# Reshaping an antibody against a bacterial AB hydrolase-1 domain protein

The antibody covers a largely nonpolar patch of strands on this AB hydrolase-1 domain-containing protein, along with a helix end and nearby loops. All structures and binding effects here are computed and would need testing in the laboratory.

Target: MVSPDPNSPRAACPEPSEVDEAARRDAEVYDWDWAVLPEGSVSSRFPAPSGNLAMVTMGKPENPRVVLVPGATGSKEDFALMMPEIAEAGYFVLSYDIAGQYESAGAGPENLVPPRPHYDYGLFVDDFVAVLDAGNGPAHVVGYSFAAILAQIAYSQRPELFRSLTLLSCRPSRGLASRVSAGSGGSAGTRTAASAPPHDLGHPT

Starting antibody Fv: VH: EVQLQQSGAELVRAGSSVKMSCKASGYSVTVYYMNWVKQRPGQGLEWIGYILEFFVNTKYNEKFKGKTTLTVDKSSSTAYMQLRSLTSEDSAVYFCARGIRRSKIHFFDYWGQGTTLTVSS VL: DIQMTQTTSSLSASLGDRVTISCRASQDIKDKLNWYQQKPDGTVKLLIYYADYLESGVPSRFSGSGSGTDYSLTISNLEQEDIATYFCQQSDRHPTTFGGGTKLEIK

Computed backbone of the complex, before any changes:
């Protein structure tokens, strides 16, 4: 008799209720001090395929890269507490707001070649690959929730861009469907005031 | 708006080196690709390489490895290209050009006016 | 390296004409082709990227077409300011390479 498959994708992803709670925390946490970027961080805008992505870095660019990608309702500030420790450990640590979110609100499918009417996984993956390609070598990648799915797709296309891949809190079958719907039509945190941070940075899509 | 202002014409002796500049304005020079292109009469355009300063990512056409060094001075928003061991084959117009990578295609949306280099024997 | 060929090095046409400039790649470049204009004073600007996307600010009389290995730039209703040399560029493979150019003159 063959054992059950121990590698079910469902074991690695958050439950839907966990995704909903993360969205609530993001809305609340906008007013907290951790939303402030750490001292010594550098903010910039990176010209990706879908437009300019708001990006934050710490550490020396010559160091090995660590790329931290937030979930569908999160922001680059979600990693603010851990970024100084990673930089002090001798890494160039980077996070960015995904297209349509927070300070990346100007990035979107209308800027693609060819232009598209809707967000899809291809848009987010192409932006992510562009960020990885910009570096001088493969990166350590940490993908949270929705971003873990993006990172797996990017890895399947361009494994040479990855030095390592860490996947946090994802449920590929359920989380993927929910986040795709939210990203294209709704509440990717930024489409309604109720589900988004205070939103000079939010993005309706 | 976006401008790339290149340094003036150069007349130099064979065997020497030259360093030419490309001053960027209207955008952040560090997060865009800065390309360099050689144009000889009858030879068309040859891509030399790029630098993406923010990520310390420099890439050269193999034909120009060892001949060229690309740098960016962030504080002056200026890209530089140094050519060494000059010969008459290096006499050309050299352009800087801002590069954009979208959907896996790289294109050059703004160009400098060119710097003419003449190498005398 | 991918060789980019513009077999017509010089082309003469009259004002108001429709002109087509050809570019051939030595291998399939998957529509990753750009077109540049170099004016007589030496200035260069982007016209078209990704085979057929018009750059912002470029007149609509310019258009691109083609696929695989064969690409074209078309100028409809030729104007005096279109006197220039036109270069194609592939961006599918390192190193990016240019065609030899097609000089357009008004007769």
């Amino acid at each position: 008799m063959v054992s059950p498959d121990p590698n079910s994708p469902r074991a690695a992803c958050p439950e839907p209720s966990e995704v909903d709670e993360a969205a609530r925390r993001d809305a609340e946490v906008y007013d907290w001090d951790w939303a402030v970027l750490p001292e010594g961080s550098v903010s910039s805008r990176f010209p990706a395929p879908s437009g300019n992505l708001a990006m934050v870095t710490m550490g020396k660019p010559e160091n090995p890269r660590v790329v931290l990608v937030p979930g569908a309702t999160g922001s680059k500030e979600d990693f603010a507490l851990m970024m100084p420790e990673i930089a002090e450990a001798g890494y160039f640590v980077l996070s960015y707001d995904i297209a349509g979110q927070y300070e990346s609100a100007g990035a979107g499918p209308e800027n693609l070649v060819p232009p598209r009417p809707h967000y899809d996984y291809g848009l987010f993956v192409d932006d992510f690959v562009a960020v990885l390609d910009a570096g001088n070598g493969p990166a350590h990648v940490v993908g949270y929730s929705f971003a873990a799915i993006l990172a797996q797709i990017a890895y399947s296309q361009r494994p040479e861009l990855f030095r390592s891949l860490t996947l946090l809190s994802c449920r590929p079958s359920r989380g993927l469907a929910s986040r795709v719907s939210a990203g294209s039509g709704g509440s990717a945190g930024t489409r309604t005031a109720a589900s988004a941070p205070p939103h000079d940075l939010g993005h309706p899509t | 708006e976006v401008q790339l202002q290149q340094s003036g014409a150069e007349l130099v002796r064979a065997g020497s080196s030259v360093k030419m500049s490309c001053k960027a304005s209207g955008y952040s020079v560090t997060v865009y690709y800065m390309n360099w292109v050689k144009q000889r009469p009858g030879q068309g355009l040859e891509w030399i390489g790029y630098i993406l300063e923010f990520f310390v990512n420099t890439k050269y056409n193999e034909k120009f490895k060892g001949k060229t060094t690309l740098t960016v001075d962030k504080s002056s928003s200026t890209a530089y290209m140094q050519l060494r061991s000059l010969t008459s084959e290096d006499s050309a117009v050299y352009f800087c050009a801002r590069g954009i990578r979208r959907s896996k295609i790289h294109f050059f949306d703004y160009w400098g006016q060119g710097t003419t280099l003449t190498v005398s024997s | 390296d991918i060789q980019m060929t513009q077999t017509t090095s010089s082309l003469s046409a009259s004002l108001g004409d429709r002109v087509t400039i050809s570019c051939r790649a030595s291998q399939d470049i998957k529509d990753k082709l750009n077109w540049y204009q170099q004016k007589p004073d030496g200035t260069v600007k982007l016209l078209i990227y990704y085979a057929d996307y018009l750059e912002s600010g470029v007149p609509s009389r310019f258009s691109g077409s083609g696929s695989g290995t064969d690409y074209s730039l078309t100028i409809s209703n030729l104007e005096q300011e279109d006197i220039a040399t036109y270069f194609c560029q592939q961006s599918d493979r390192h190193p990016t390479t240019f065609g030899g150019g097609t000089k357009l003159e008004i007769k």

Numbering is sequential along each chain. Antibody residues are marked heavy or light; all others belong to the target. Each variant is built on and compared with the template, the best design so far.

## What comes of heavy Y to I at position 32 and light Y to F at position 50?

Heavy Y32, in CDR-H1, rests against P47, while light Y50, in CDR-L2, grazes V113.

Result: The pair is predicted to impair binding severely, and the template stays. No reliable pose emerges. Aromatic rings stack well on proline, so losing heavy Y32 may matter, but neither swap is tested alone.

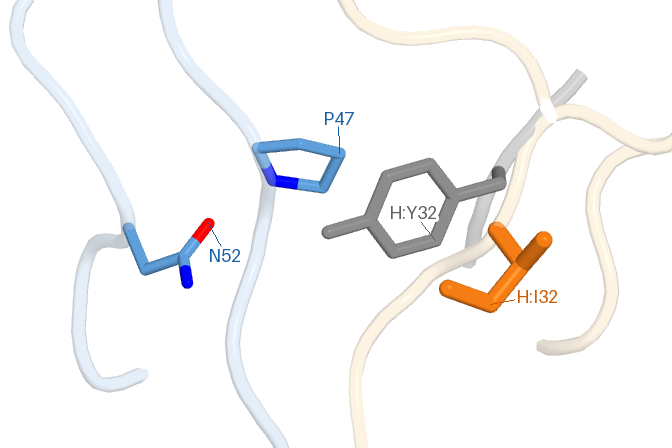
Heavy Y to I at position 32 near P47 and N52, with the old side chain gray, the new one orange and target residues blue. Each close-up shows one of several predicted models, with close polar atoms joined by dashes; the text follows the consensus of the predictions, so the two can differ.

## What about heavy Y to W at position 32, Y to I at 33 and S to K at 103?

Heavy Y32 contacts P47, and heavy Y33 brushes D133 and A134. In CDR-H3, heavy S103 hydrogen-bonds to the V113 backbone.

Result: These swaps are predicted to be strongly deleterious and are dropped. The complex cannot be placed with confidence. Tryptophan or lysine may be too bulky here, or isoleucine a poor substitute for the ring.

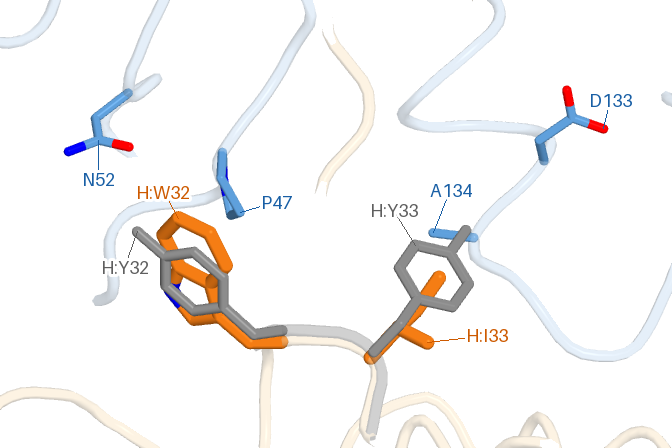
Heavy Y to W at position 32 and Y to I at 33, overlaid on the template's pose beside P47, N52, D133 and A134.

## How do heavy V to A at position 56 and S to G at 103 fare?

Heavy V56, in CDR-H2, touches P61 and hydrogen-bonds through its backbone to N136. Heavy S103 bonds to the V113 backbone.

Result: Binding is predicted to improve, making this the template. Heavy A56 keeps its predecessor's contacts and adds E62. Heavy G103 gives up the hydrogen bond and skims P49 and D126. Smaller residues may let either loop settle more comfortably.

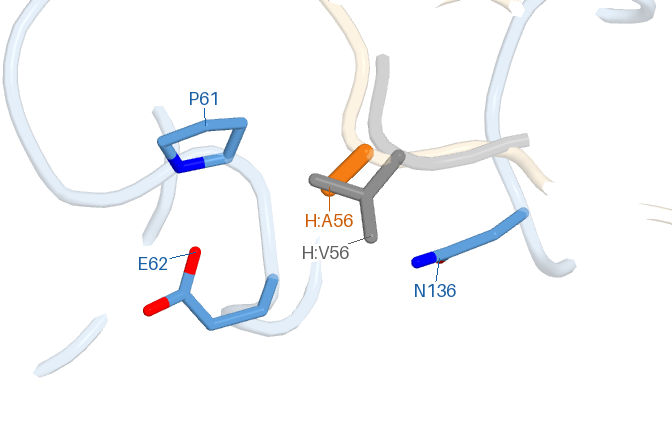
Heavy V to A at position 56, with P61, E62 and N136.

## What follows heavy N to D at position 57 and R to G at 102?

Heavy N57 hydrogen-bonds to the backbone of A134 and G135 and lies against N136. Heavy R102 lightly touches P49 and V113.

Result: The template stands, as this variant is predicted to be highly deleterious. No dependable pose is found. Aspartate cannot donate hydrogen bonds as asparagine does, a plausible cause, though glycine could also loosen CDR-H3.

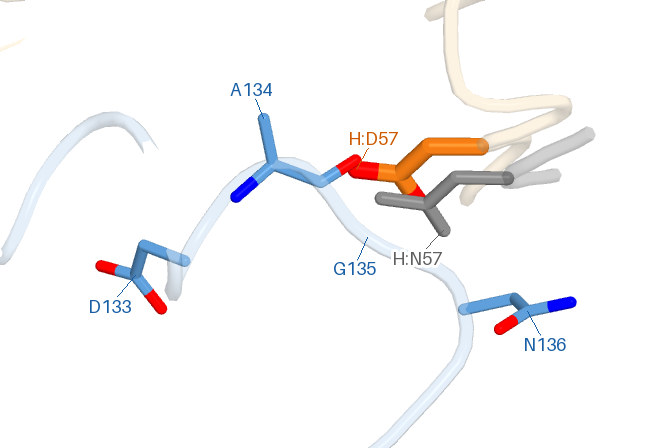
Heavy N to D at position 57, with D133, A134, G135 and N136.

## What do heavy Y to I at position 33 and F to Y at 55 do?

Heavy Y33 sits at the edge of D133 and A134. Heavy F55 nestles among F46, M55, F92, L94, A134 and G135.

Result: The swaps are predicted to impair binding greatly and are discarded. The pose is uncertain. Burying a hydroxyl in this greasy pocket could be costly, but heavy I33, present in an earlier poor variant, is also suspect.

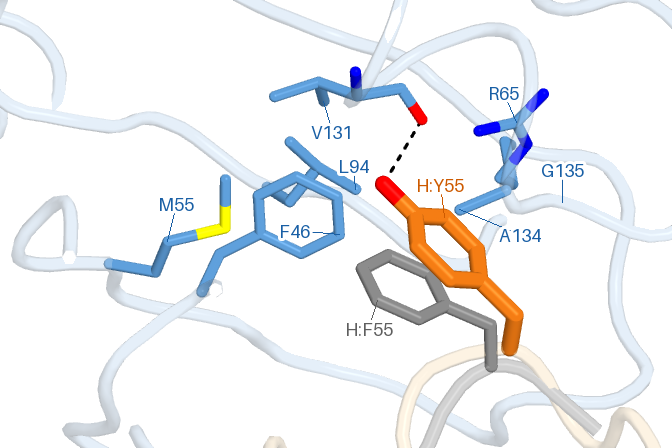
Heavy F to Y at position 55 among F46, M55, L94, A134 and G135.

## What about heavy F to L at position 54 and light H to Y at position 94?

Heavy F54 lies across V42, S44, M55 and T57. Light H94, in CDR-L3, makes no lasting target contact.

Result: This combination is predicted to be beneficial and becomes the template. Heavy L54 touches the strands only lightly, and light Y94 stays clear. Heavy F55 gains contact with R65 and a backbone hydrogen bond to N136, perhaps because its smaller neighbor lets it reseat.

There are apparent costs too. Heavy R101 leaves A130, and heavy K104 loses a salt bridge to D126 and approaches the like-charged R158.

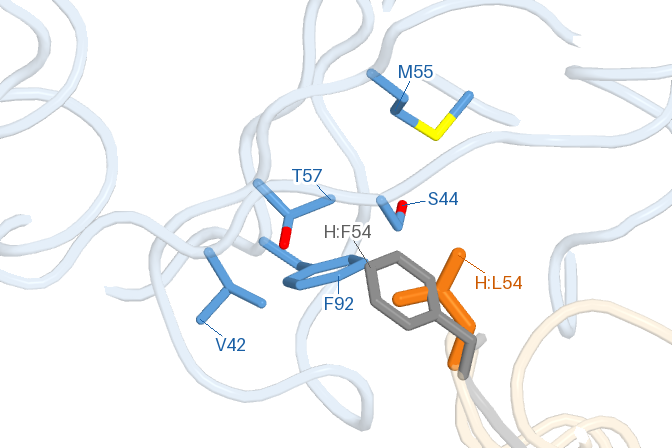
Heavy F to L at position 54, with V42, S44, M55, T57 and F92.

## How do heavy S to D at position 28, T to S at 30 and Y to F at 33 fare?

Within CDR-H1, heavy S28 and T30 have no steady partners, and heavy Y33 just reaches D133 and A134.

Result: Together they are predicted to improve binding, and all are carried forward. Heavy F33 now packs against A134, while the other swapped residues remain out of contact. Heavy R101 loses packing on D133 but moves away from positive R158. A ring without a hydroxyl may suit the alanine better, though its contribution is not isolated.

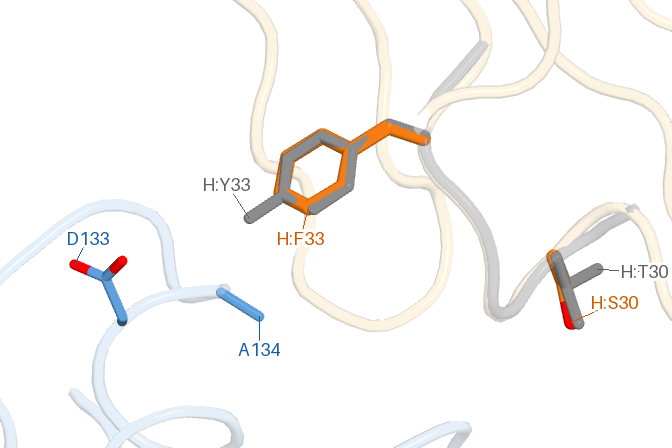
Heavy Y to F at position 33 and T to S at 30, with D133 and A134.

## What comes of heavy E to D at position 53 and light K to S at position 30?

Heavy E53 grazes P61. Light K30, in CDR-L1, has no stable target contact.

Result: The effect is predicted to be neutral, so the template is unchanged. Heavy D53 still grazes P61 and light S30 stays clear, consistent with peripheral roles. Heavy F33 loses its packing on A134 without evident cost.

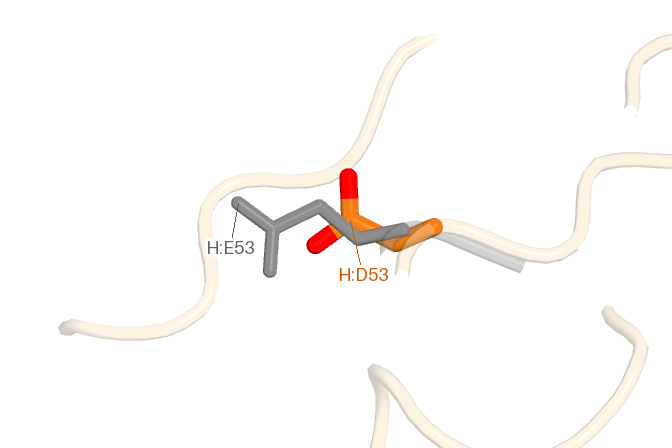
Heavy E to D at position 53, with no target residue close enough to draw.

## What happens with heavy E to D at position 53 and R to E at 101?

Heavy E53 skims P61. Heavy R101, in CDR-H3, forms a salt bridge with D133 and hydrogen-bonds to its backbone.

Result: This variant is predicted to be deleterious and is set aside. Heavy D53 still skims P61, but heavy E101 only brushes A48 and P49. Heavy F33 leaves A134, and heavy K104 leaves R158. Since heavy D53 was just tolerated, the likely cause is the charge reversal beside acidic D133.

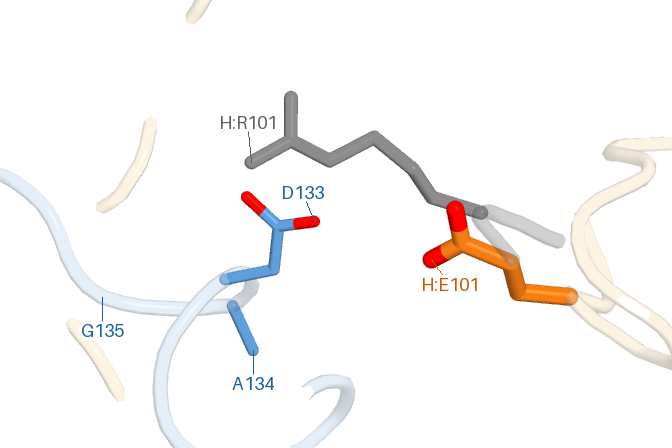
Heavy R to E at position 101, with D133, A134 and G135.

## What do heavy V to Y at position 31 and F to V at 55 do?

Heavy V31 leans on P47. Heavy F55 occupies the pocket lined by F46, M55, F92 and L94.

Result: Binding is predicted to be badly impaired, and neither swap is kept. No trustworthy pose remains. Valine may underfill the pocket, tyrosine may crowd P47, or both.

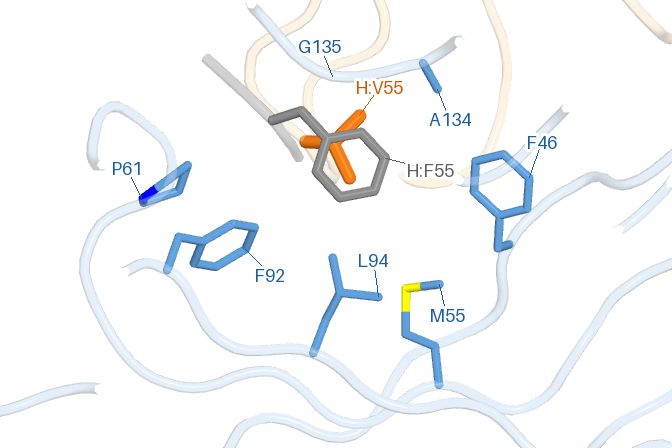
Heavy F to V at position 55 among F46, M55, F92, L94 and A134.

## What about heavy N to Y at position 57 and K to A at 104?

Heavy N57 bonds to the backbone of A134 and G135. Heavy K104 lies against R158, which is also positive.

Result: The pair is predicted to be severely deleterious, leaving the template in place. The pose is unreliable. Removing a charge repulsion seems unlikely to hurt, so suspicion falls on replacing the compact amide with a bulky ring.

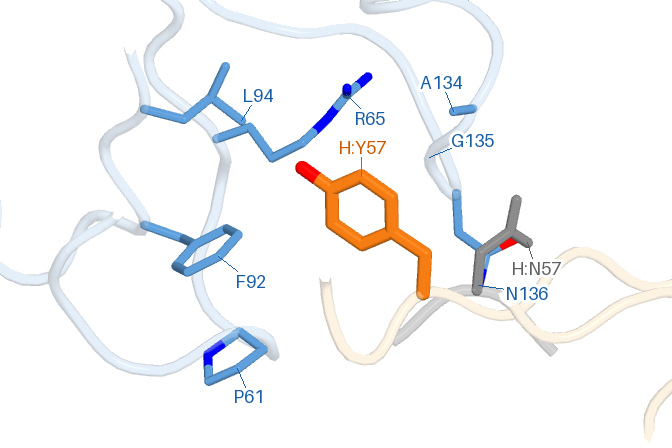
Heavy N to Y at position 57, with P61, R65, A134, G135 and N136.

## What follows heavy V to L at position 31 and L to M at 52?

Heavy V31 contacts P47, and heavy L52, in CDR-H2, presses on A134.

Result: These swaps are predicted to impair binding heavily and are not retained. Heavy L31 shifts to S44, and heavy M52 only brushes F46 and A134. Both original contacts fade, suggesting that shape matters as well as hydrophobicity.

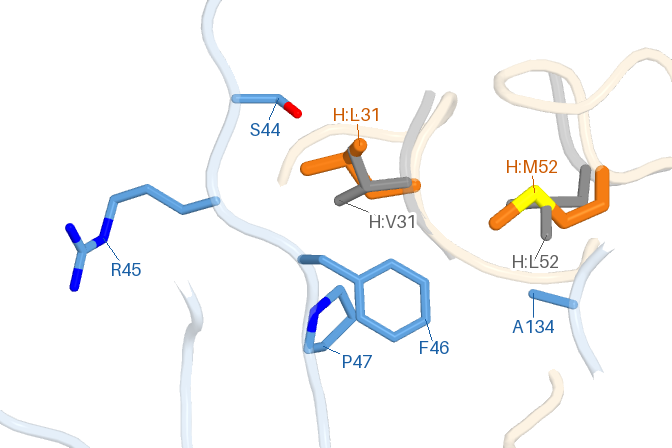
Heavy V to L at position 31 and L to M at 52, with S44, F46, P47 and A134.

## How do heavy V to I at position 29, heavy I to A at 105 and light D to S at 52 fare?

None of these residues, in CDR-H1, CDR-H3 and CDR-L2 respectively, steadily touches the target.

Result: The set is predicted to be neutral, and the template stays. The replacements also lack contacts, which probably explains the tolerance. Heavy R102 moves from P49 to V113, and heavy K104 leaves R158.

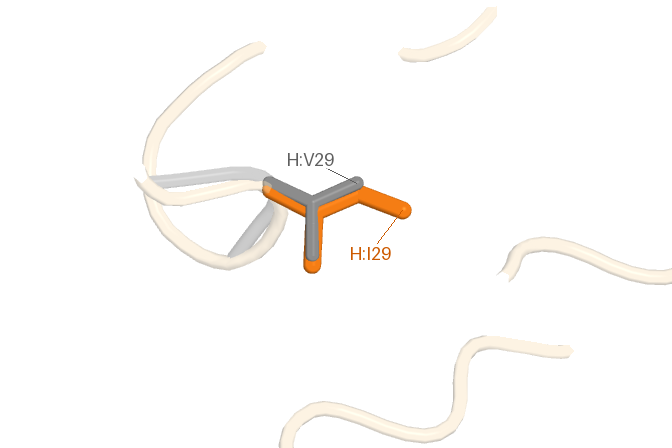
Heavy V to I at position 29, with no target residue near enough to draw.

## What comes of heavy F to L at position 33 and E to L at 53?

Heavy F33 rests on A134, and heavy E53 grazes P61.

Result: The variant is predicted to be deleterious and is dropped. Heavy L33 loses contact, while heavy L53 still grazes P61. The A134 contact vanished harmlessly before, so its loss is not a full explanation. The ring may support the loops, or position 53 may prefer an acid.

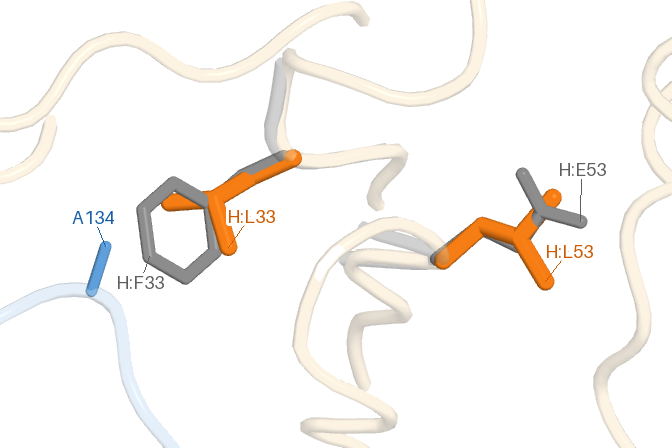
Heavy F to L at position 33 and E to L at 53, with A134.

## The final design and what this target wants

The best design carries heavy D28, S30, F33, L54, A56 and G103, plus light Y94. It has a confidently modelled interface and is predicted to bind far better than the starting antibody.

Final antibody Fv: VH: EVQLQQSGAELVRAGSSVKMSCKASGYDVSVYFMNWVKQRPGQGLEWIGYILELFANTKYNEKFKGKTTLTVDKSSSTAYMQLRSLTSEDSAVYFCARGIRRGKIHFFDYWGQGTTLTVSS VL: DIQMTQTTSSLSASLGDRVTISCRASQDIKDKLNWYQQKPDGTVKLLIYYADYLESGVPSRFSGSGSGTDYSLTISNLEQEDIATYFCQQSDRYPTTFGGGTKLEIK

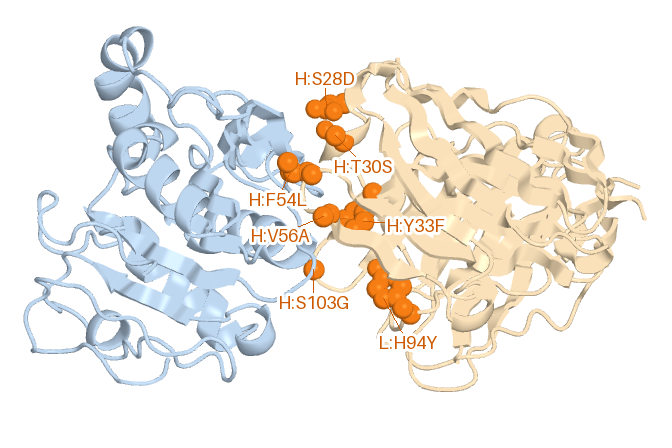
The final complex, with the target pale blue, the antibody pale orange and side chains that differ from the start as orange spheres.

The predictions favor an interface centered on CDR-H2. Heavy F55 supplies a nonpolar ring for the pocket of F46, M55, F92 and L94. Heavy N57 offers a compact amide to the A134 and G135 backbone, and the smaller heavy L54 and A56 fit alongside.

They also favor heavy V31 and Y32 against P47, heavy L52 and an aromatic ring at heavy 33 near A134, and positive heavy R101 facing D133.

Avoid a hydroxyl or a short side chain at heavy 55, an acid or a ring at heavy 57, aliphatic residues at heavy 33, extra bulk at heavy 31 and negative charge at heavy 101. Every swap came with others, so these preferences remain inferences.